The surface we are covering belongs to a hemerythrin family protein from an Alphaproteobacteria bacterium. It is a largely helical face, rich in aspartate, with a few aromatic side chains and a methionine on a neighbouring loop. Against it we have an 88-residue minibinder.

Here is the target: MFGLSKLFAAPEPPAKASDDFMPWLDSYKLGIRAIDADHRTLFDLVNSFERSVRMKESTAQVAVTLDALESYVAEHFAREEKYLEVAKYPATEAHKVLHRDLEQDIKDYRQDYLDMPEDFDTDEFLRFLSDWLKDHIQSEDLAYVPFVKGAKES

And here is the starting binder: MSDEEKLRIYLGMVDRKLGRLKRFHKNGFITGDEFVEELKALRGAYNKLYEIYGKDNPKLRPLIPEQLLINIEEAIEEAKVAAVEEAQ

Backbone model:
């Protein structure tokens, strides 16, 4: 049994009306408009993948949602990393390592899905990705906010 | 799907799982104890592939690299050290 639960307190409110697997909440906002927009889009793309699987869409249709997610993660990380570089955030290189690791994990999960969709552990992937995104935003990304906001105001 | 195609797919899954488990532990998603348990299961999966596809089939056996097993076993030893350090 994979136990990721100790790392992620349940930040989601109980009993929301949303049908989304990962509902977007104002508490995720960092206050940097372009970054907040990207994070919201990532949540939407995870929800699109989850919905495609739950609605039993074809392998090809599910793969489209995985491709969109993989592509957008790479685009978002490139934009975020430029913000960190401009702000001279001291932990930029450590932050980039976390990004490359997630990109590789998504690439690997996508290949596992394409190779054997019948054996793909959707729940493991969804739990991993949702926990990763929530924790990363609320810890690693939160840490860079003073640097990025300071640079933009100058 | 041929046995060769199946073997290549399953070996790819084993290799990707090894990389994923290492990243999960490095990034704090699993403990050293969980890492050891998952790696032992992965070694079991490798050994099962050898039993099914390689043991009595000299045409397929060369497709099952011993280096992958060595990599898994090295990871197990590193994980055992990490599990002991985390318990302290």
């Amino acid at each position: 049994m994979f136990g990721l639960s100790k790392l992620f307190a349940a930040p989601e409110p109980p009993a929301k009306a949303s049908d989304d697997f990962m509902p977007w909440l104002d508490s995720y906002k960092l206050g940097i408009r372009a970054i907040d927009a990207d994070h919201r889009t990532l949540f939407d793309l995870v929800n699109s993948f989850e919905r495609s699987v739950r609605m039993k869409e074809s392998t090809a249709q599910v793969a489209v949602t995985l491709d969109a997610l993989e592509s957008y993660v790479a685009e978002h990380f490139a934009r975020e990393e430029k913000y960190l570089e401009v702000a001279k955030y001291p932990a930029t290189e450590a932050h980039k390592v976390l990004h490359r690791d997630l990109e590789q994990d998504i690439k690997d999960y996508r290949q596992d899905y394409l190779d054997m969709p019948e054996d793909f552990d959707t729940d493991e992937f969804l739990r991993f990705l949702s926990d990763w995104l929530k924790d990363h935003i609320q810890s690693e990304d939160l840490a860079y906010v003073p640097f990025v906001k300071g640079a933009k105001e100058s | 799907m041929s046995d060769e195609e199946k073997l290549r797919i399953y070996l790819g899954m084993v290799d990707r799982k090894l990389g994923r488990l290492k990243r999960f532990h490095k990034n704090g998603f699993i403990t050293g104890d969980e890492f050891v348990e998952e790696l032992k299961a992965l070694r079991g999966a490798y050994n099962k592939l050898y039993e099914i596809y390689g043991k009595d089939n000299p045409k397929l056996r060369p497709l099952i690299p011993e280096q992958l097993l060595i990599n898994i076993e090295e990871a197990i030893e590193e994980a055992k050290v990490a599990a002991v350090e985390e318990a302290q």

The binder lays its first helix, and the loop that follows, along this face. We will take the mutants in turn, comparing each with the current lead, which is the best design up to that point. Every structure and every shift in binding comes from computation, and none has been confirmed by measurement.

## Mutant 1: F24→V

We begin in the binder's first helix. In the presence of F24→V, predicted binding to the target appears diminished. The phenylalanine rests against the target's Y109 and F128, while the shorter valine reaches only F128. The binder's R20 picks up a contact with the target's D108 but gives up its hydrogen bond to Y109 and its salt bridge to E124, and the binder's F29 slips off F128. Valine may simply be too small for this spot, so we keep the starting design.

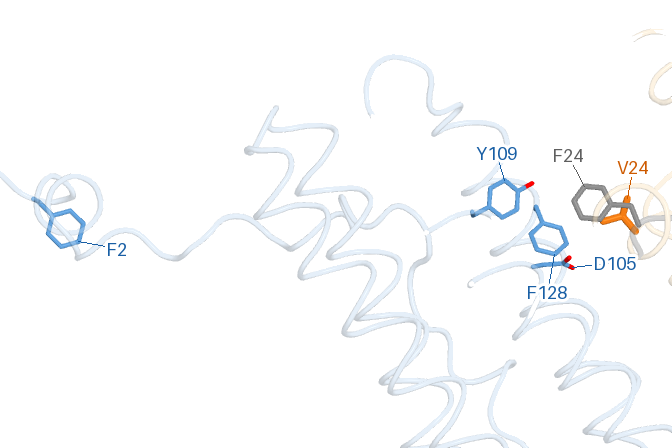
F24→V near the target's Y109 and F128, with the old side chain in gray, the new one in orange and target residues in blue. Each close-up shows one of several predicted models, with close polar atoms joined by dashes; the text goes by what most predictions agree on, which may be fewer bonds.

## Mutant 2: R23→Q

The R23→Q variant probably binds the target far worse, according to the prediction. In the binder's first helix, R23 lies along the target's D101, Q104 and D105 and forms salt bridges with D105 and D108. Glutamine can make hydrogen bonds, but it has no charge to offer those aspartates. The mutant yields no reliable placement on the target, so we cannot describe its new contacts, and arginine stays.

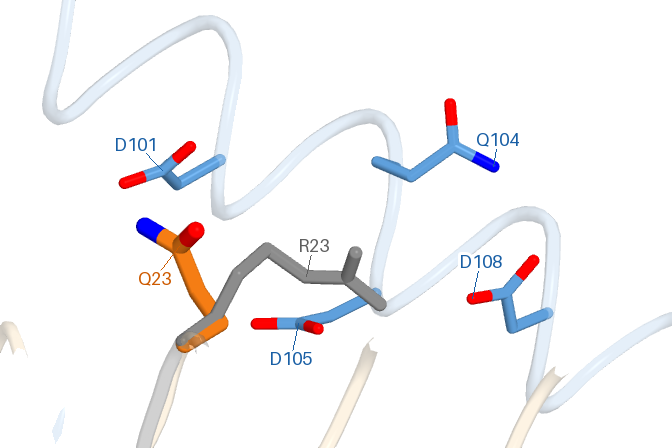
R23→Q laid onto the earlier design's pose, with the target's D101, Q104, D105 and D108.

## Mutant 3: R23→N

In silico, R23→N should lower affinity for the target sharply. Asparagine is neutral like glutamine and shorter still, so it is presumably even less able to span the target's D105 and D108 as the binder's arginine does. Again the calculation cannot settle on a bound arrangement, and the lead is unchanged.

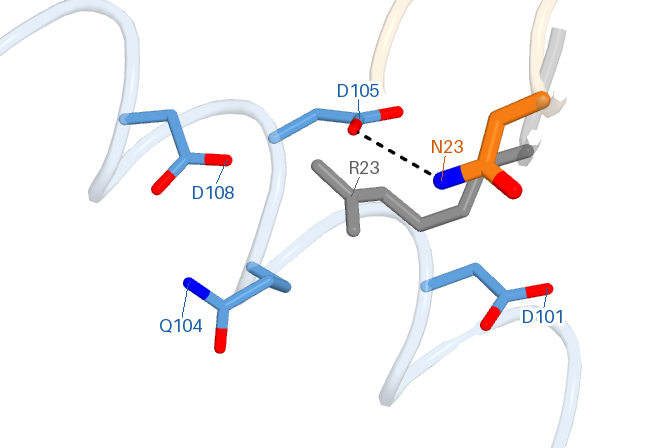
R23→N beside the target's D101, Q104, D105 and D108.

## Mutant 4: F24→R

In the F24→R variant, the binder's predicted hold on the target is essentially unchanged. The arginine leaves the target's Y109, keeps contact with F128 and forms a salt bridge with E124, while the binder's R20 loses its own bridge to that glutamate.

The whole binder shifts, too. Its R20 now touches the target's D108, its N27 meets L98, its F29 trades F128 for D135, and its Y10 comes away from M116. The gains and losses seem to cancel, and we stay with phenylalanine.

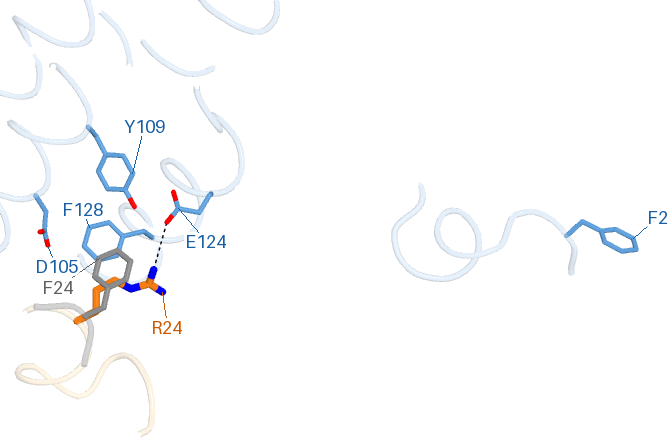
F24→R among the target's Y109, E124 and F128.

## Mutant 5: R20→Y

In the presence of R20→Y, modelled binding appears greatly diminished. From the middle of the binder's first helix, R20 leans on the target's Y109, hydrogen-bonds to it, and forms salt bridges with D112 and E124. Tyrosine puts a rigid, uncharged ring where a flexible cation sits among acids, which is a plausible cause of the drop. No trustworthy complex emerges, and we set this mutant aside.

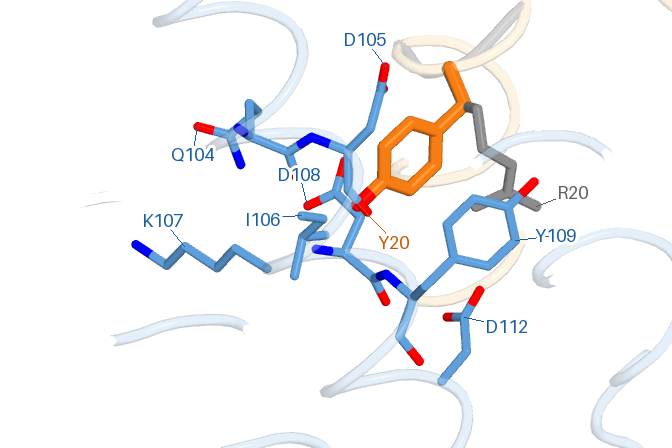
R20→Y laid onto the earlier design's pose, near the target's D105, D108, Y109 and D112.

## Mutant 6: R23→K

The R23→K variant is predicted to bind the target much worse. Lysine keeps the positive charge, yet the binder again finds no convincing position. So charge alone does not seem to be enough here. Arginine's longer reach and broad, flat guanidinium group probably let it engage the target's D105 and D108 together, something glutamine, asparagine and lysine would all struggle to copy. We keep R23.

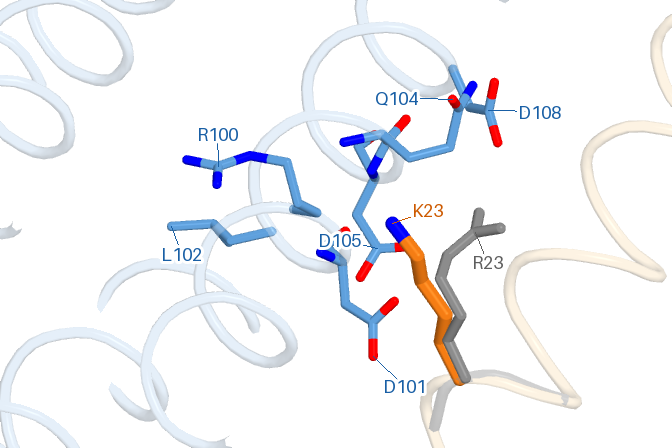
R23→K laid onto the earlier design's pose, facing the target's D101, Q104, D105 and D108.

## Mutant 7: R16→K

In silico, R16→K should lower affinity for the target steeply. R16, also in the binder's first helix, lies against the target's D108 and Q111 and makes salt bridges with D112 and D115. The lysine mutant gives no dependable structure of the complex. I would infer that its compact amino group cannot serve both aspartates as a guanidinium does, and this change is dropped.

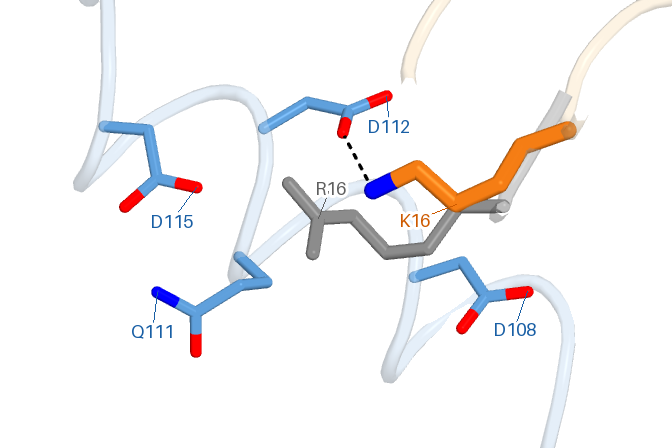
R16→K with the target's D108, Q111, D112 and D115.

## Mutant 8: F29→W

In the F29→W variant, the binder's hold on the target is computed to be stronger. We are now in the loop just past the binder's first helix, where phenylalanine nestles against the target's F128 and W132. Tryptophan keeps both aromatic partners and extends to D131 and D135, with some movement of the binder as a whole. The larger ring system likely covers this patch more fully. This mutant becomes the current lead, and W29 is carried forward.

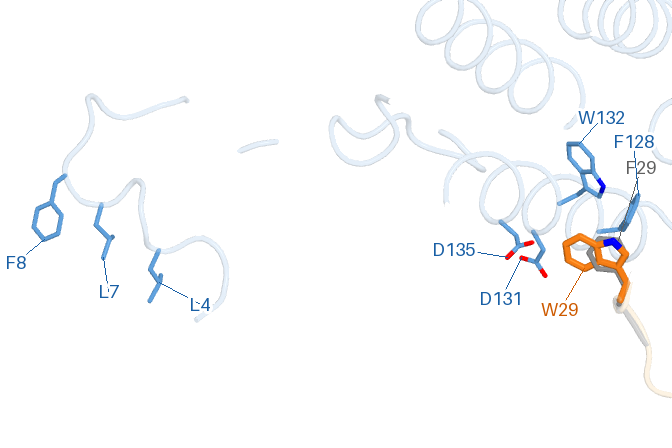
F29→W beside the target's F128, D131, W132 and D135.

## Mutant 9: K26→L

In the presence of K26→L, predicted binding appears severely diminished. K26, near the end of the binder's first helix, forms a salt bridge with the target's D101. Leucine cannot make that bridge and would present a hydrocarbon to a carboxylate, which may be why the mutant has no well-defined bound position. The lysine remains.

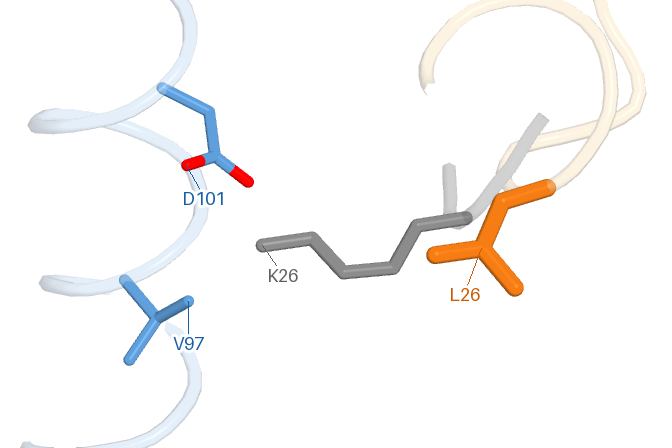
K26→L near the target's V97 and D101.

## Mutant 10: I9→N

The I9→N variant probably binds the target better, going by the model. Early in the binder's first helix, isoleucine merely rests against the target's D115. Asparagine keeps that contact, adds a hydrogen bond to the backbone of D115, and touches M116 as well.

Nearby, the binder's M1 now meets M116, and its Y10 contacts the target's D119 and hydrogen-bonds to it. A small polar side chain seems to let this end of the helix sit more snugly. The current lead now carries N9 and W29.

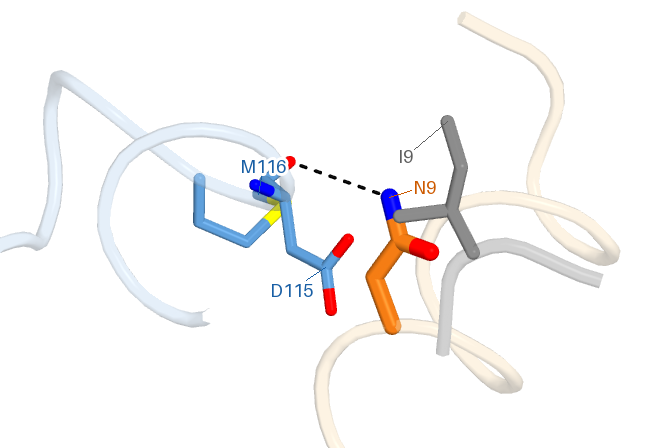
I9→N next to the target's D115 and M116.

## Mutant 11: L42→A

In silico, L42→A should not appreciably alter affinity for the target. This position is in the binder's second helix, and neither leucine nor alanine makes lasting contact with the target. Trimming a leucine could matter for the binder's own stability, which this comparison does not settle. With nothing gained, we keep L42.

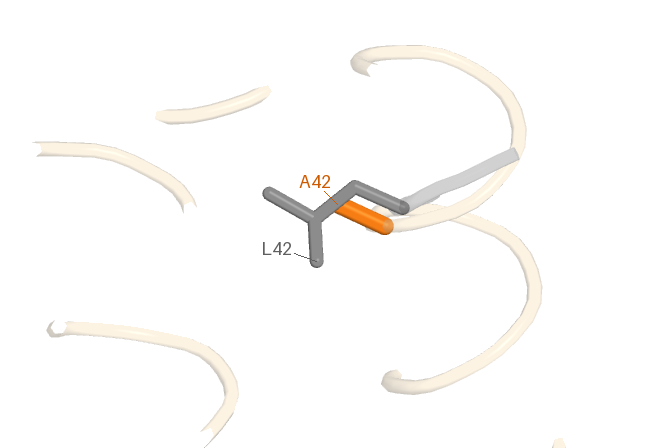
L42→A in the binder, with no target residue close enough to be drawn.

## Mutant 12: F24→L

In the F24→L variant, the binder's modelled hold on the target is about the same. In the current lead, F24 touches just the target's F128, and leucine does likewise. The binder's R20 gains contact with D108 while losing its hydrogen bond to Y109 and its bridge to E124, and the binder's W29 parts from F128.

Notice that valine caused much the same rearrangement and fared worse, so those lost contacts cannot by themselves explain the outcomes. Perhaps leucine and arginine have enough length where valine does not, though leucine is tested here in a different lead. F24 stays.

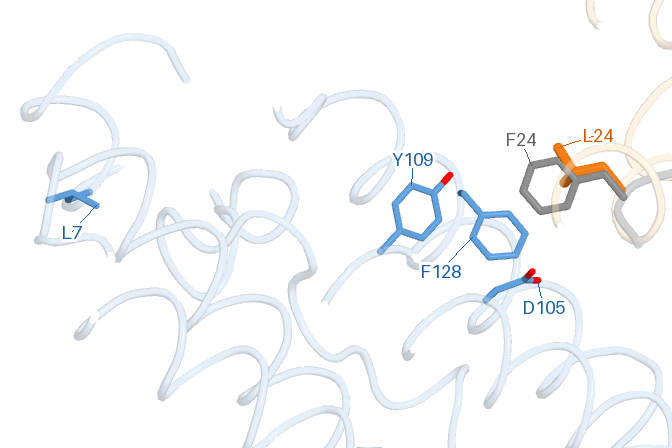
F24→L near the target's Y109 and F128.

## Mutant 13: N47→F

In the presence of N47→F, computed binding appears enhanced. This is the binder's second helix again, and neither the asparagine nor the phenylalanine has a persistent partner on the target. The contacts do not explain the gain. An effect on the binder's own fold is possible, but that is conjecture. F47 joins N9 and W29 in the current lead.

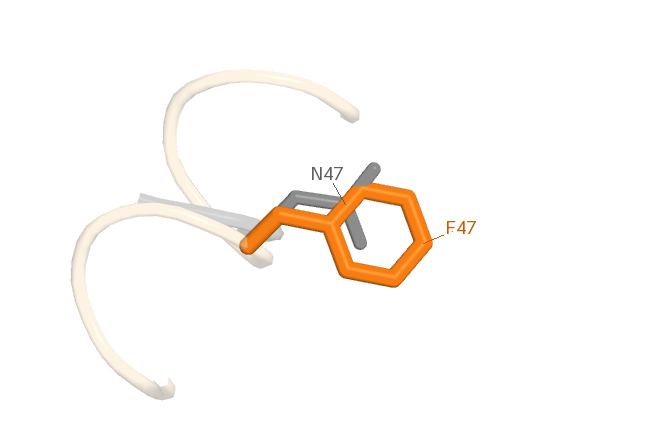
N47→F in the binder, with no target residue near enough to show.

## Mutant 14: R16→N

The R16→N variant is expected to bind the target far worse. A short, neutral amide replaces the binder arginine that bridges the target's D112 and D115, and the resulting complex is too uncertain to read. Taken with the lysine mutant, this suggests that the site needs arginine's reach and shape along with its charge. We retain R16.

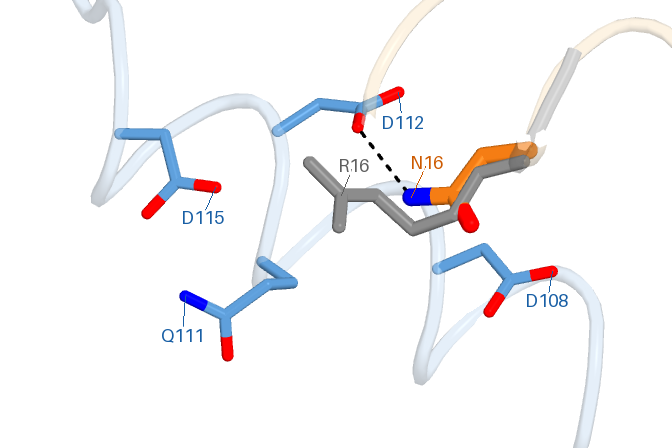
R16→N facing the target's D108, Q111, D112 and D115.

## Mutant 15: E34→Y

In silico, E34→Y should leave affinity for the target roughly where it is. E34, in the binder's second helix, only grazes the target's loop residues L4 and K6, and tyrosine finds no regular contact at all. There seems to be little to lose or gain in this exchange, and the lead keeps its glutamate.

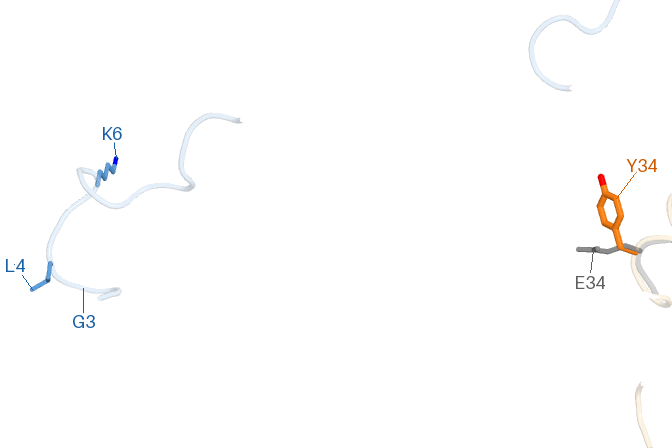
E34→Y near the target's G3, L4 and K6.

## Mutant 16: M1→N

In the M1→N variant, the binder's predicted hold on the target is weaker. In the current lead, the methionine at the binder's very start lies against the target's M116. Asparagine only brushes D115 and M116. A long, flexible, nonpolar side chain is probably the better companion for another methionine, so M1 stays.

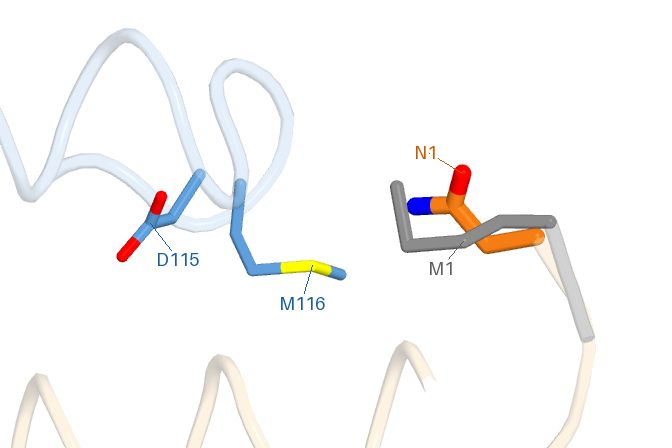
M1→N beside the target's D115 and M116.

## Mutant 17: R20→K

In the presence of R20→K, modelled binding appears largely unaffected. Lysine gives up the binder's hydrogen bond to the target's Y109 and the salt bridge to E124. However, it still lies along Y109, still pairs with D112, and adds a contact with D108. Set beside the tyrosine mutant, this suggests that a flexible positive side chain is what counts here. With no advantage to lysine, the lead keeps R20.

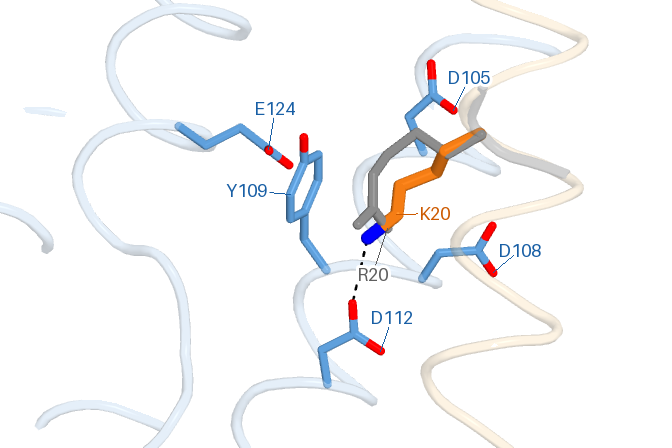
R20→K among the target's D108, Y109, D112 and E124.

## What this target wants

The best design overall carries I9→N, F29→W and N47→F. It is predicted to bind far better than the starting binder, and its interface is modelled with confidence.

Here is its sequence: MSDEEKLRNYLGMVDRKLGRLKRFHKNGWITGDEFVEELKALRGAYFKLYEIYGKDNPKLRPLIPEQLLINIEEAIEEAKVAAVEEAQ

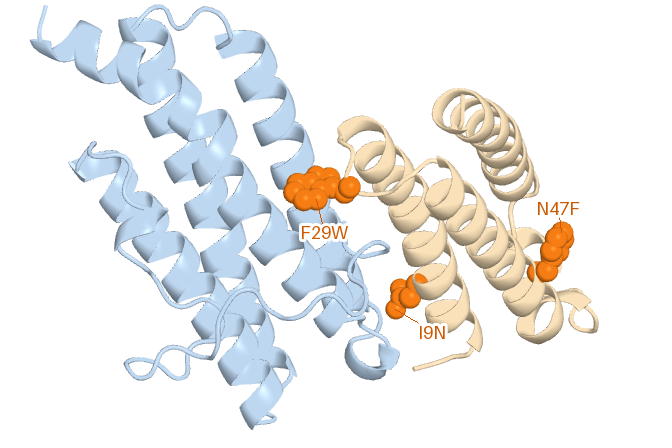
The final complex, with the target in pale blue, the binder in pale orange and the side chains that differ from the start as orange spheres.

Above all, the predictions favor a row of positive side chains along the binder's first helix, matched to the target's acids. They call for arginine at binder position 16, facing D112 and D115, and at 23, facing D105 and D108. Position 20 accepts arginine or lysine against Y109 and D112, and position 26 favors lysine over leucine opposite D101. In the final model, the binder's K17 also pairs with E124, its N27 hydrogen-bonds to D101, and its M13 touches D112 and M116, though we have not varied those positions.

At one end of that row, the predictions favor a large aromatic at binder position 29, with tryptophan covering the target's F128 and W132. Position 24, beside F128, tolerates phenylalanine, leucine or arginine. At the other end, they favor asparagine at 9 for the backbone of the target's D115, and methionine at 1 against M116, with the binder's Y10 reaching D119. Phenylalanine at 47 is favored too, for reasons the interface does not reveal.

What the predictions tell us to avoid is valine at 24, asparagine at 1 and, most of all, neutral replacements at 16, 20, 23 or 26. At 16 and 23, even lysine is predicted to be a poor substitute for arginine.